# Reshaping a nanobody against an NfeD-like domain

The target was an NfeD-like C-terminal domain-containing protein, or possibly one domain of it: MTVRFLNSTAARDIKPGDKIECFGEWYWVRYINYHGASLTLRLQPEDEPLSPLRENDRVVVTVPGDLMIDVEVR

The binder was a nanobody, which started as: QVQLQESGGGLVQAGGSLRLSCAGSGRSISDYTMAWFRQAPGKEREFVSSINPLGGMLVYRDSVKGRFTIARDNAANAVYLQMNSLKPEDTAVYYCAAALPGETKKYWGQGTQVTVSS

Co-folded model of the target and the binder:
């Protein structure tokens, strides 16, 4: 059983190094690209280290900047 | 209680397109995060794409972003995966999945085969 403490955060306020959840799995936010009112987050699975050989096969999230997302509190 | 059935798979030449459908039954999918996964022979099942209940959070595996589009139609109780510019490495059984946000319990369809020939 894993207990996490969460903070509801506007997507535009998410920073590299934050953790977010997608479909039951947790991910580190590695890169953020901004496109007007939207942004793209590049994610790495929490339990998998980044490998140079797989660097370009990450999970990518596109969201409006005002979407509220639960971020794990450090 | 939600039951999922995929359709739309088949054999297609590289560069072609397919549209997968996932019909929900037993319950409305409107509260569920919906996702597509795929599994090629001898490989682990891998995440492809997901869409949250309201449709504002779209998630893709980087290798399919720009080629695949996930969409949901809650009135039809269905989710879709439009697959363009298909490559042989996209060959797999594609599974539809559902989960309530924040929960680990997942509901799976039976899968539909997609085969992309050179």
């Amino acid at each position: 059983m894993t207990v996490r403490f969460l903070n509801s955060t506007a997507a535009r306020d998410i920073k590299p190094g934050d953790k977010i959840e997608c479909f039951g799995e947790w991910y580190w936010v590695r890169y953020i690209n901004y496109h007007g009112a939207s942004l793209t987050l590049r994610l790495q699975p929490e339990d998998e280290p980044l490998s140079p050989l797989r660097e370009n096969d990450r999970v990518v999230v596109t969201v409006p900047g005002d979407l509220m997302i639960d971020v794990e509190v450090r | 209680q939600v039951q999922l059935q995929e359709s739309g798979g088949g054999l297609v030449q590289a560069g072609g397109s397919l549209r997968l459908s996932c019909a929900g039954s037993g319950r409305s999918i409107s509260d569920y995060t919906m996702a597509w996964f795929r599994q090629a022979p001898g490989k682990e099942r891998e995440f492809v794409s997901s869409i949250n209940p309201l449709g504002g959070m779209l998630v893709y595996r980087d290798s399919v972003k720009g080629r695949f589009t996930i969409a949901r139609d809650n009135a039809a109780n269905a989710v879709y995966l439009q697959m363009n510019s298909l490559k042989p490495e996209d060959t797999a059984v594609y599974y539809c999945a559902a989960a309530l946000p924040g929960e680990t319990k997942k509901y799976w369809g039976q899968g539909t085969q997609v085969t992309v020939s050179s």

Let's look at the site, numbering each chain sequentially rather than by an antibody scheme. Target Phe23, on a loop, lay against binder Thr33, Ala35, Phe37, Ala97, Ala99 and Lys106. Nearby, binder Leu58, Tyr60 and Asp62 made backbone hydrogen bonds with target Thr62, Val60 and Arg58, respectively.

Every structure and outcome here was computed by a model, and none was measured. Each step was built on, and compared with, the best design so far, which we'll call the reference.

## Step 1: S50V

We began with valine in place of binder Ser50, a CDR2 residue that only grazed target Cys22. From what the model said, S50V likely diminished binding greatly. No reliable complex emerged. Valine added branching and removed a hydroxyl, and either may have mattered.

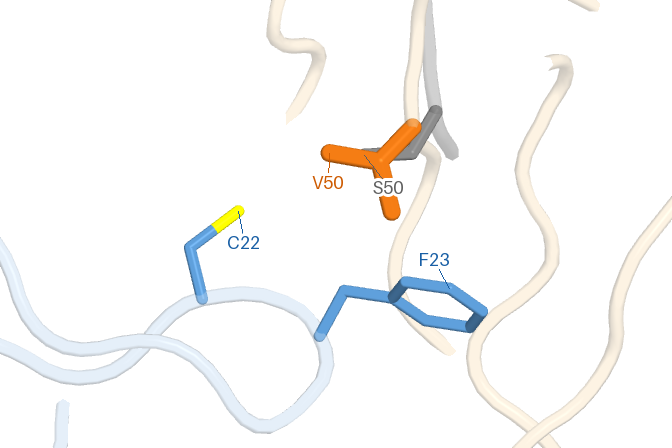
S50V near target Cys22 and Phe23, with the old side chain gray, the new one orange and target residues blue. Here and below, any dashes link polar atoms that lie close in one sampled model; the text counts only contacts that most of the models share.

## Step 2: T33E

Binder Thr33, in CDR1, rested against target Phe23 and became glutamate. Predicted binding, given T33E, dropped. Glu33 kept that contact and hydrogen-bonded to the Phe23 backbone, but sat near target Glu21, where repulsion may have offset the gain. Binder Arg61 also lost its packing against target Asp57, and binder Ser63 a hydrogen bond to it.

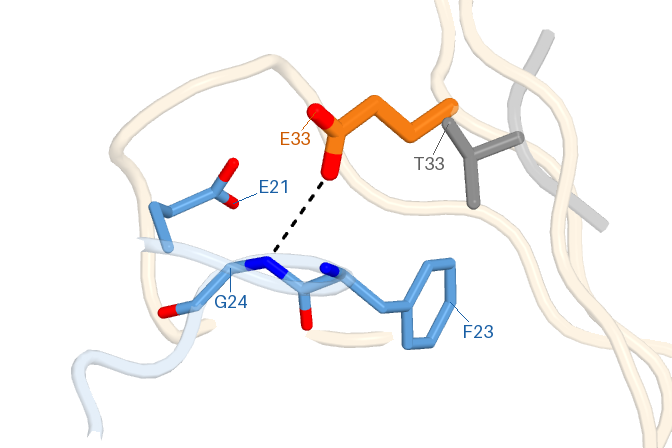
T33E with target Glu21, Phe23 and Gly24.

## Step 3: A98F

In CDR3, binder Ala98 brushed target Phe23, and phenylalanine took its place. Binding after A98F was, tentatively, much reduced. The model could not place the nanobody with confidence. Perhaps the ring disturbed the base of CDR3, between neighbors that both met Phe23.

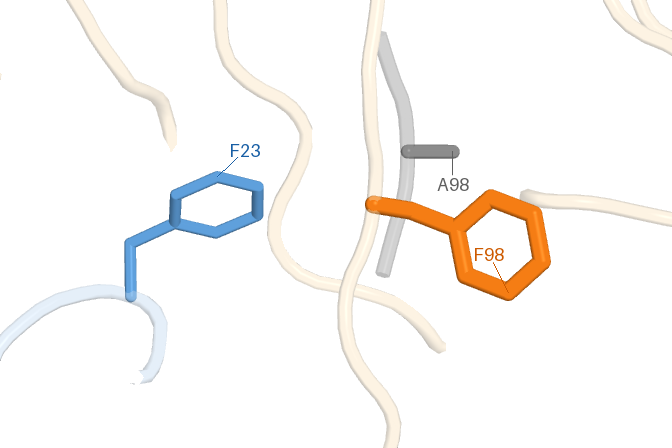
A98F beside target Phe23.

## Step 4: S50R

Next, arginine replaced binder Ser50, at the edge of target Cys22. The model suggested that S50R likely weakened binding severely. It found no convincing arrangement, possibly because a long, charged side chain was hard to accommodate beside this nonpolar patch.

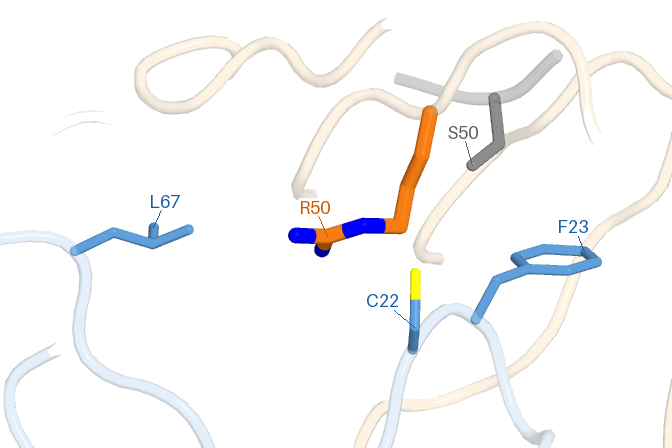
S50R with target Cys22, Phe23 and Leu67.

## Step 5: A98R

Arginine was also tried at binder Ala98, with its faint contact to target Phe23. Given A98R, computed binding fell steeply. The complex was again uncertain. Arginine and phenylalanine differ in chemistry but share bulk, so size was the plausible problem.

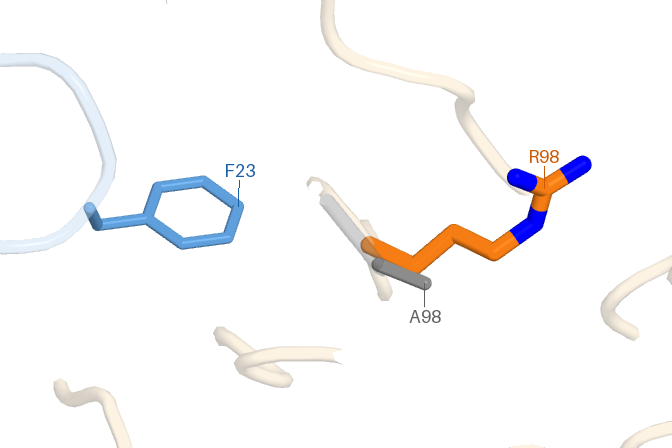
A98R beside target Phe23.

## Step 6: A99L

One position along CDR3, binder Ala99 leaned on target Phe23 and became leucine. Predicted binding after A99L improved, and this design became the reference. Leu99 had the same partner, but its larger aliphatic side chain probably covered more of the ring.

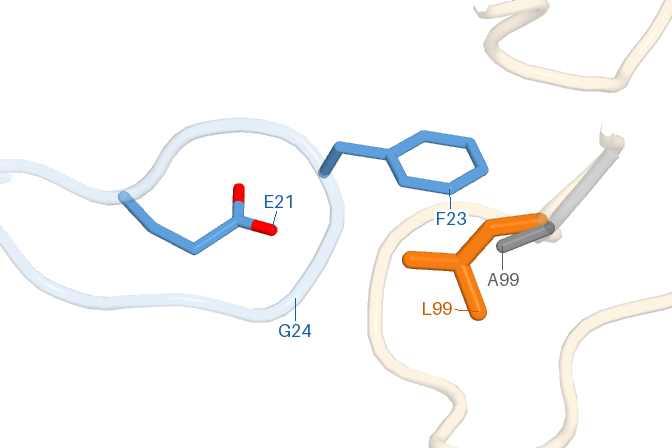
A99L with target Glu21, Phe23 and Gly24.

## Step 7: G56Q

Binder Gly56, in CDR2, skimmed target Thr62, Val63, Pro64 and Leu67, and was changed to glutamine. According to the model, G56Q likely enhanced binding, so it joined A99L in the reference. Gln56 settled against Pro64 and Leu67. Its methylene groups probably supplied nonpolar contact that glycine could not.

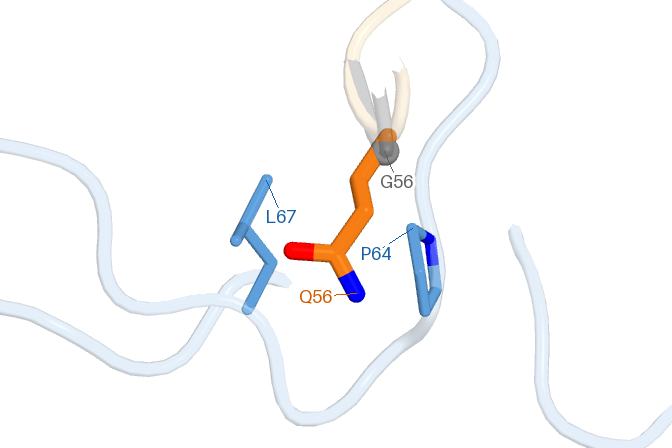
G56Q with target Pro64 and Leu67.

## Step 8: S50F

Here phenylalanine replaced binder Ser50, which lay lightly against target Cys22. Modelled binding, given S50F, dropped sharply. Phe50 did pack against Cys22, but binder Val59 lost that same partner, and binder Gln56 lost target Pro64. The ring seemed to win its contact by displacing others.

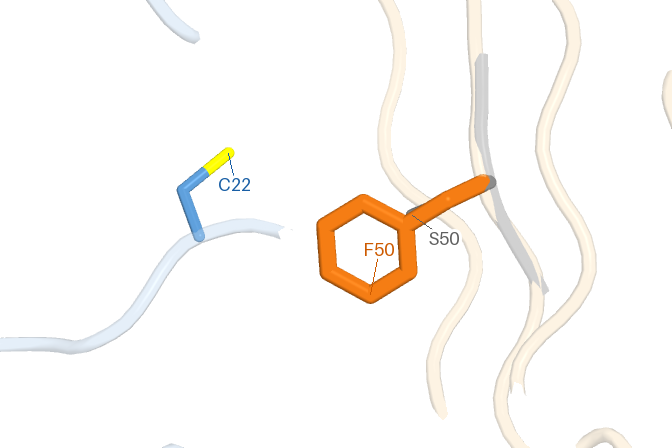
S50F near target Cys22, with the old binder superimposed on the new pose.

## Step 9: S50G

What about removing the side chain of binder Ser50, with its marginal touch on target Cys22? Binding after S50G was, tentatively, far lower. No dependable pose was found. Crowding could not explain this, so serine's hydroxyl, or its lower flexibility, may have helped hold the local structure.

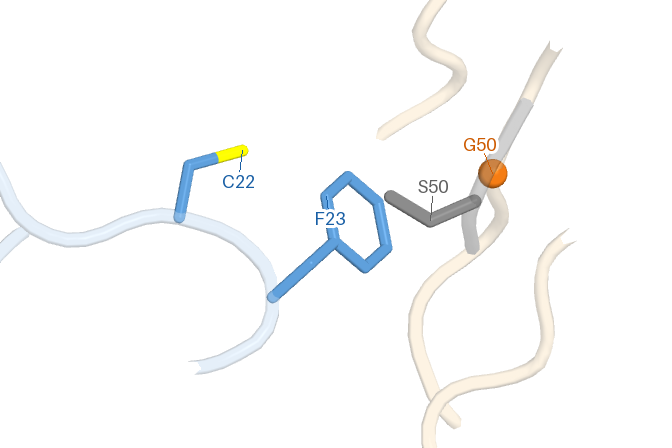
S50G with target Cys22 and Phe23.

## Step 10: L99Y

Binder Leu99, lying against target Phe23, became tyrosine. From what the model said, L99Y likely diminished binding substantially. Tyr99 reached both Phe23 and target Gly24, while binder Gln56 lost target Pro64. The rigid ring may have shifted the whole nanobody.

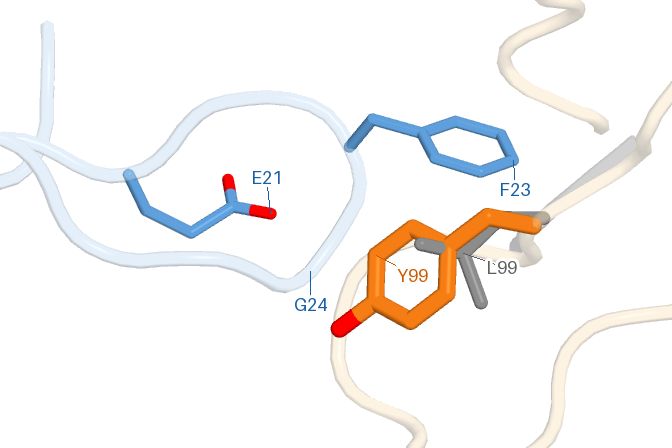
L99Y with target Glu21, Phe23 and Gly24.

## Step 11: A35L

Binder Ala35, in CDR1, sat against target Phe23 and was enlarged to leucine. With A35L, predicted binding plunged. The model settled on no clear complex. Leucine probably took up room that the target's ring needed.

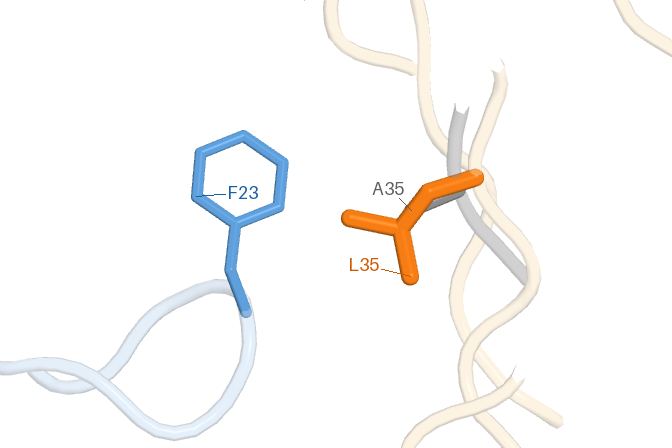
A35L beside target Phe23.

## Step 12: T33V

We returned to binder Thr33, against target Phe23, with the similarly shaped valine. Binding after T33V was reduced, tentatively. Val33 still met Phe23, so the contacts did not explain the drop. A polar group may have been preferable here.

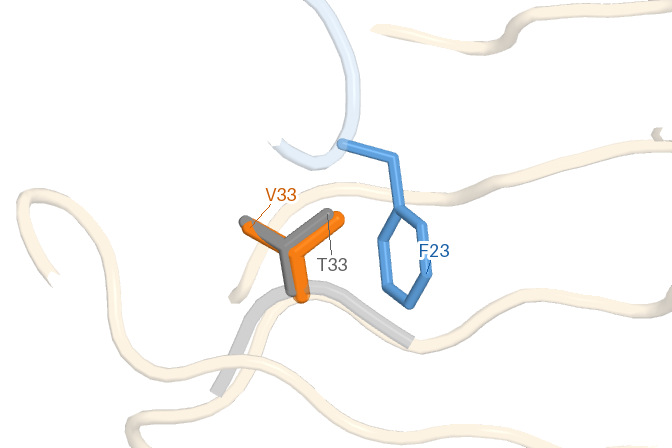
T33V beside target Phe23.

## Step 13: T33E

Glutamate again replaced binder Thr33 beside target Phe23, now with Gln56 and Leu99 present. This time the model indicated that T33E likely had no effect on binding, and the reference stood. Glu33 again touched Phe23, hydrogen-bonded to its backbone and lay near target Glu21. Bond and repulsion may have roughly cancelled, though why the earlier penalty vanished was unclear.

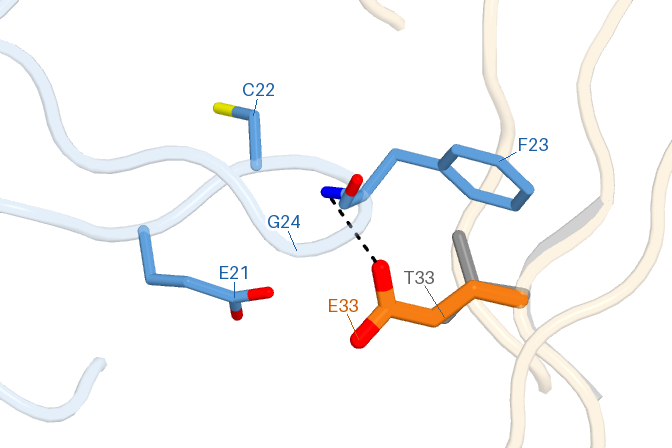
T33E with target Glu21, Cys22, Phe23 and Gly24.

## Step 14: S50T

Threonine then replaced binder Ser50, at the fringe of target Cys22. Computed binding, given S50T, dropped, though less than with the other replacements there. Thr50 only brushed Cys22 and target Phe23. Keeping the hydroxyl may have softened the loss, while the extra methyl perhaps crowded the spot.

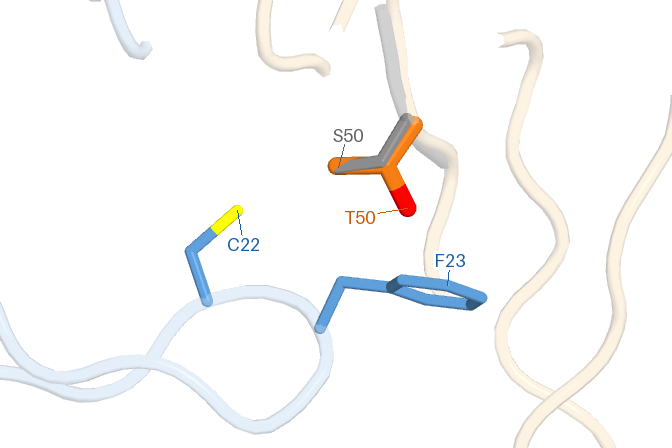
S50T with target Cys22 and Phe23.

## Step 15: A97M

Binder Ala97, in CDR3, bordered target Phe23 and became methionine. Predicted binding after A97M was greatly reduced. No trustworthy complex formed, which suggested that even a flexible side chain could overfill the space around the ring.

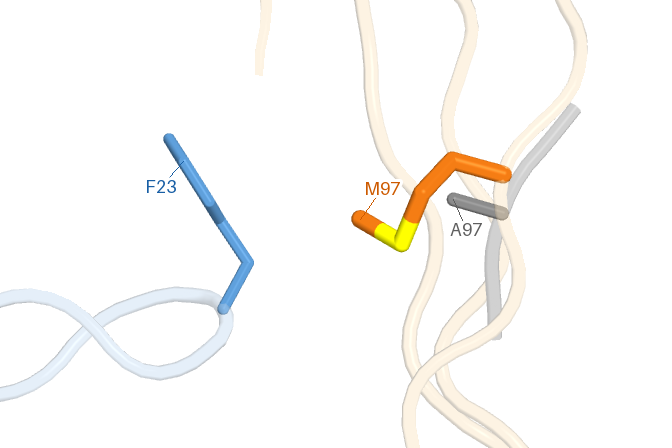
A97M beside target Phe23.

## Step 16: S28T

Binder Ser28, in CDR1, had no lasting contact with the target and was changed to threonine. By the model's account, S28T likely left binding about the same, and it was not carried forward. Thr28 also stayed clear of the target, which probably explained the result. Binder Met57 lost its contact with target Val63 at no evident cost.

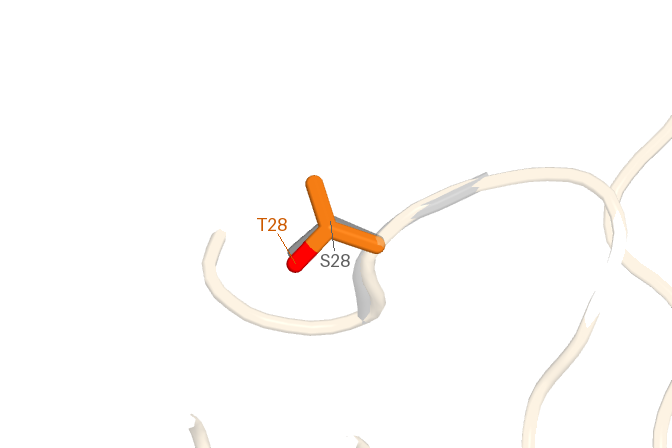
S28T, with no target residue near enough to be drawn.

## Step 17: L99F

Phenylalanine replaced binder Leu99, against target Phe23. Given L99F, expected binding fell heavily. The model offered no credible pose. Together with tyrosine, this pointed to the aromatic ring's bulk or shape as the obstacle, rather than tyrosine's hydroxyl.

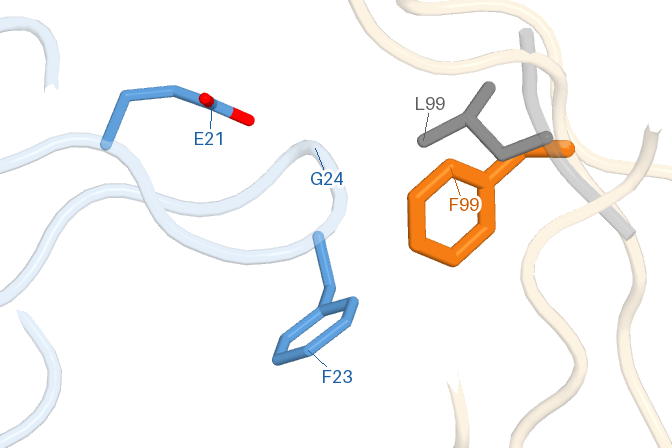
L99F with target Glu21, Phe23 and Gly24.

## The design with G56Q and A99L

The best design overall carried G56Q and A99L: QVQLQESGGGLVQAGGSLRLSCAGSGRSISDYTMAWFRQAPGKEREFVSSINPLGQMLVYRDSVKGRFTIARDNAANAVYLQMNSLKPEDTAVYYCAALLPGETKKYWGQGTQVTVSS

Its predicted binding was far better than the starting design's, although the model was only moderately confident of the interface.

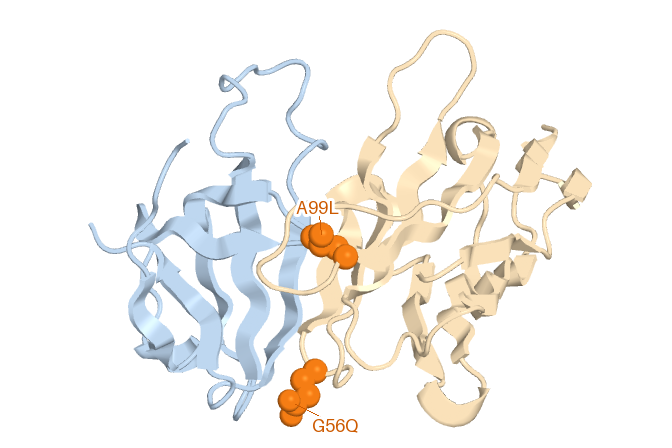
The whole final complex, with the target pale blue, the binder pale orange and the changed side chains as orange spheres.

## What this target wanted from a binder

Above all, the predictions favored a snug pocket for target Phe23, lined by binder Thr33, Ala35, Phe37, Ala97, Leu99 and Lys106. They favored alanine over the larger residues tried at binder positions 35, 97 and 98. Position 99 suited a medium aliphatic side chain, with leucine ahead of alanine and far ahead of the aromatics. At 33, neither valine nor glutamate beat threonine.

In CDR2, the predictions favored glutamine at 56, reaching target Pro64 and Leu67, and small, polar serine at 50. Despite its faint contact, every replacement of Ser50 lowered predicted binding.

The rest of the modelled interface was never varied, so its preferences remained untested. Binder Leu58, Tyr60 and Asp62 kept their backbone pairing with the target, while binder Phe47, Met57 and Val59 covered the nonpolar patch of target Cys22, Val59, Val61 and Val63. Salt bridges joined binder Arg61 to target Asp57, binder Asp62 to target Arg42, and binder Lys106 to target Glu25.

So the predictions favored preserving that scaffold and adding moderate bulk at 56 and 99, while avoiding changes to Ser50, aromatics at 99 and larger side chains at 35, 97 and 98.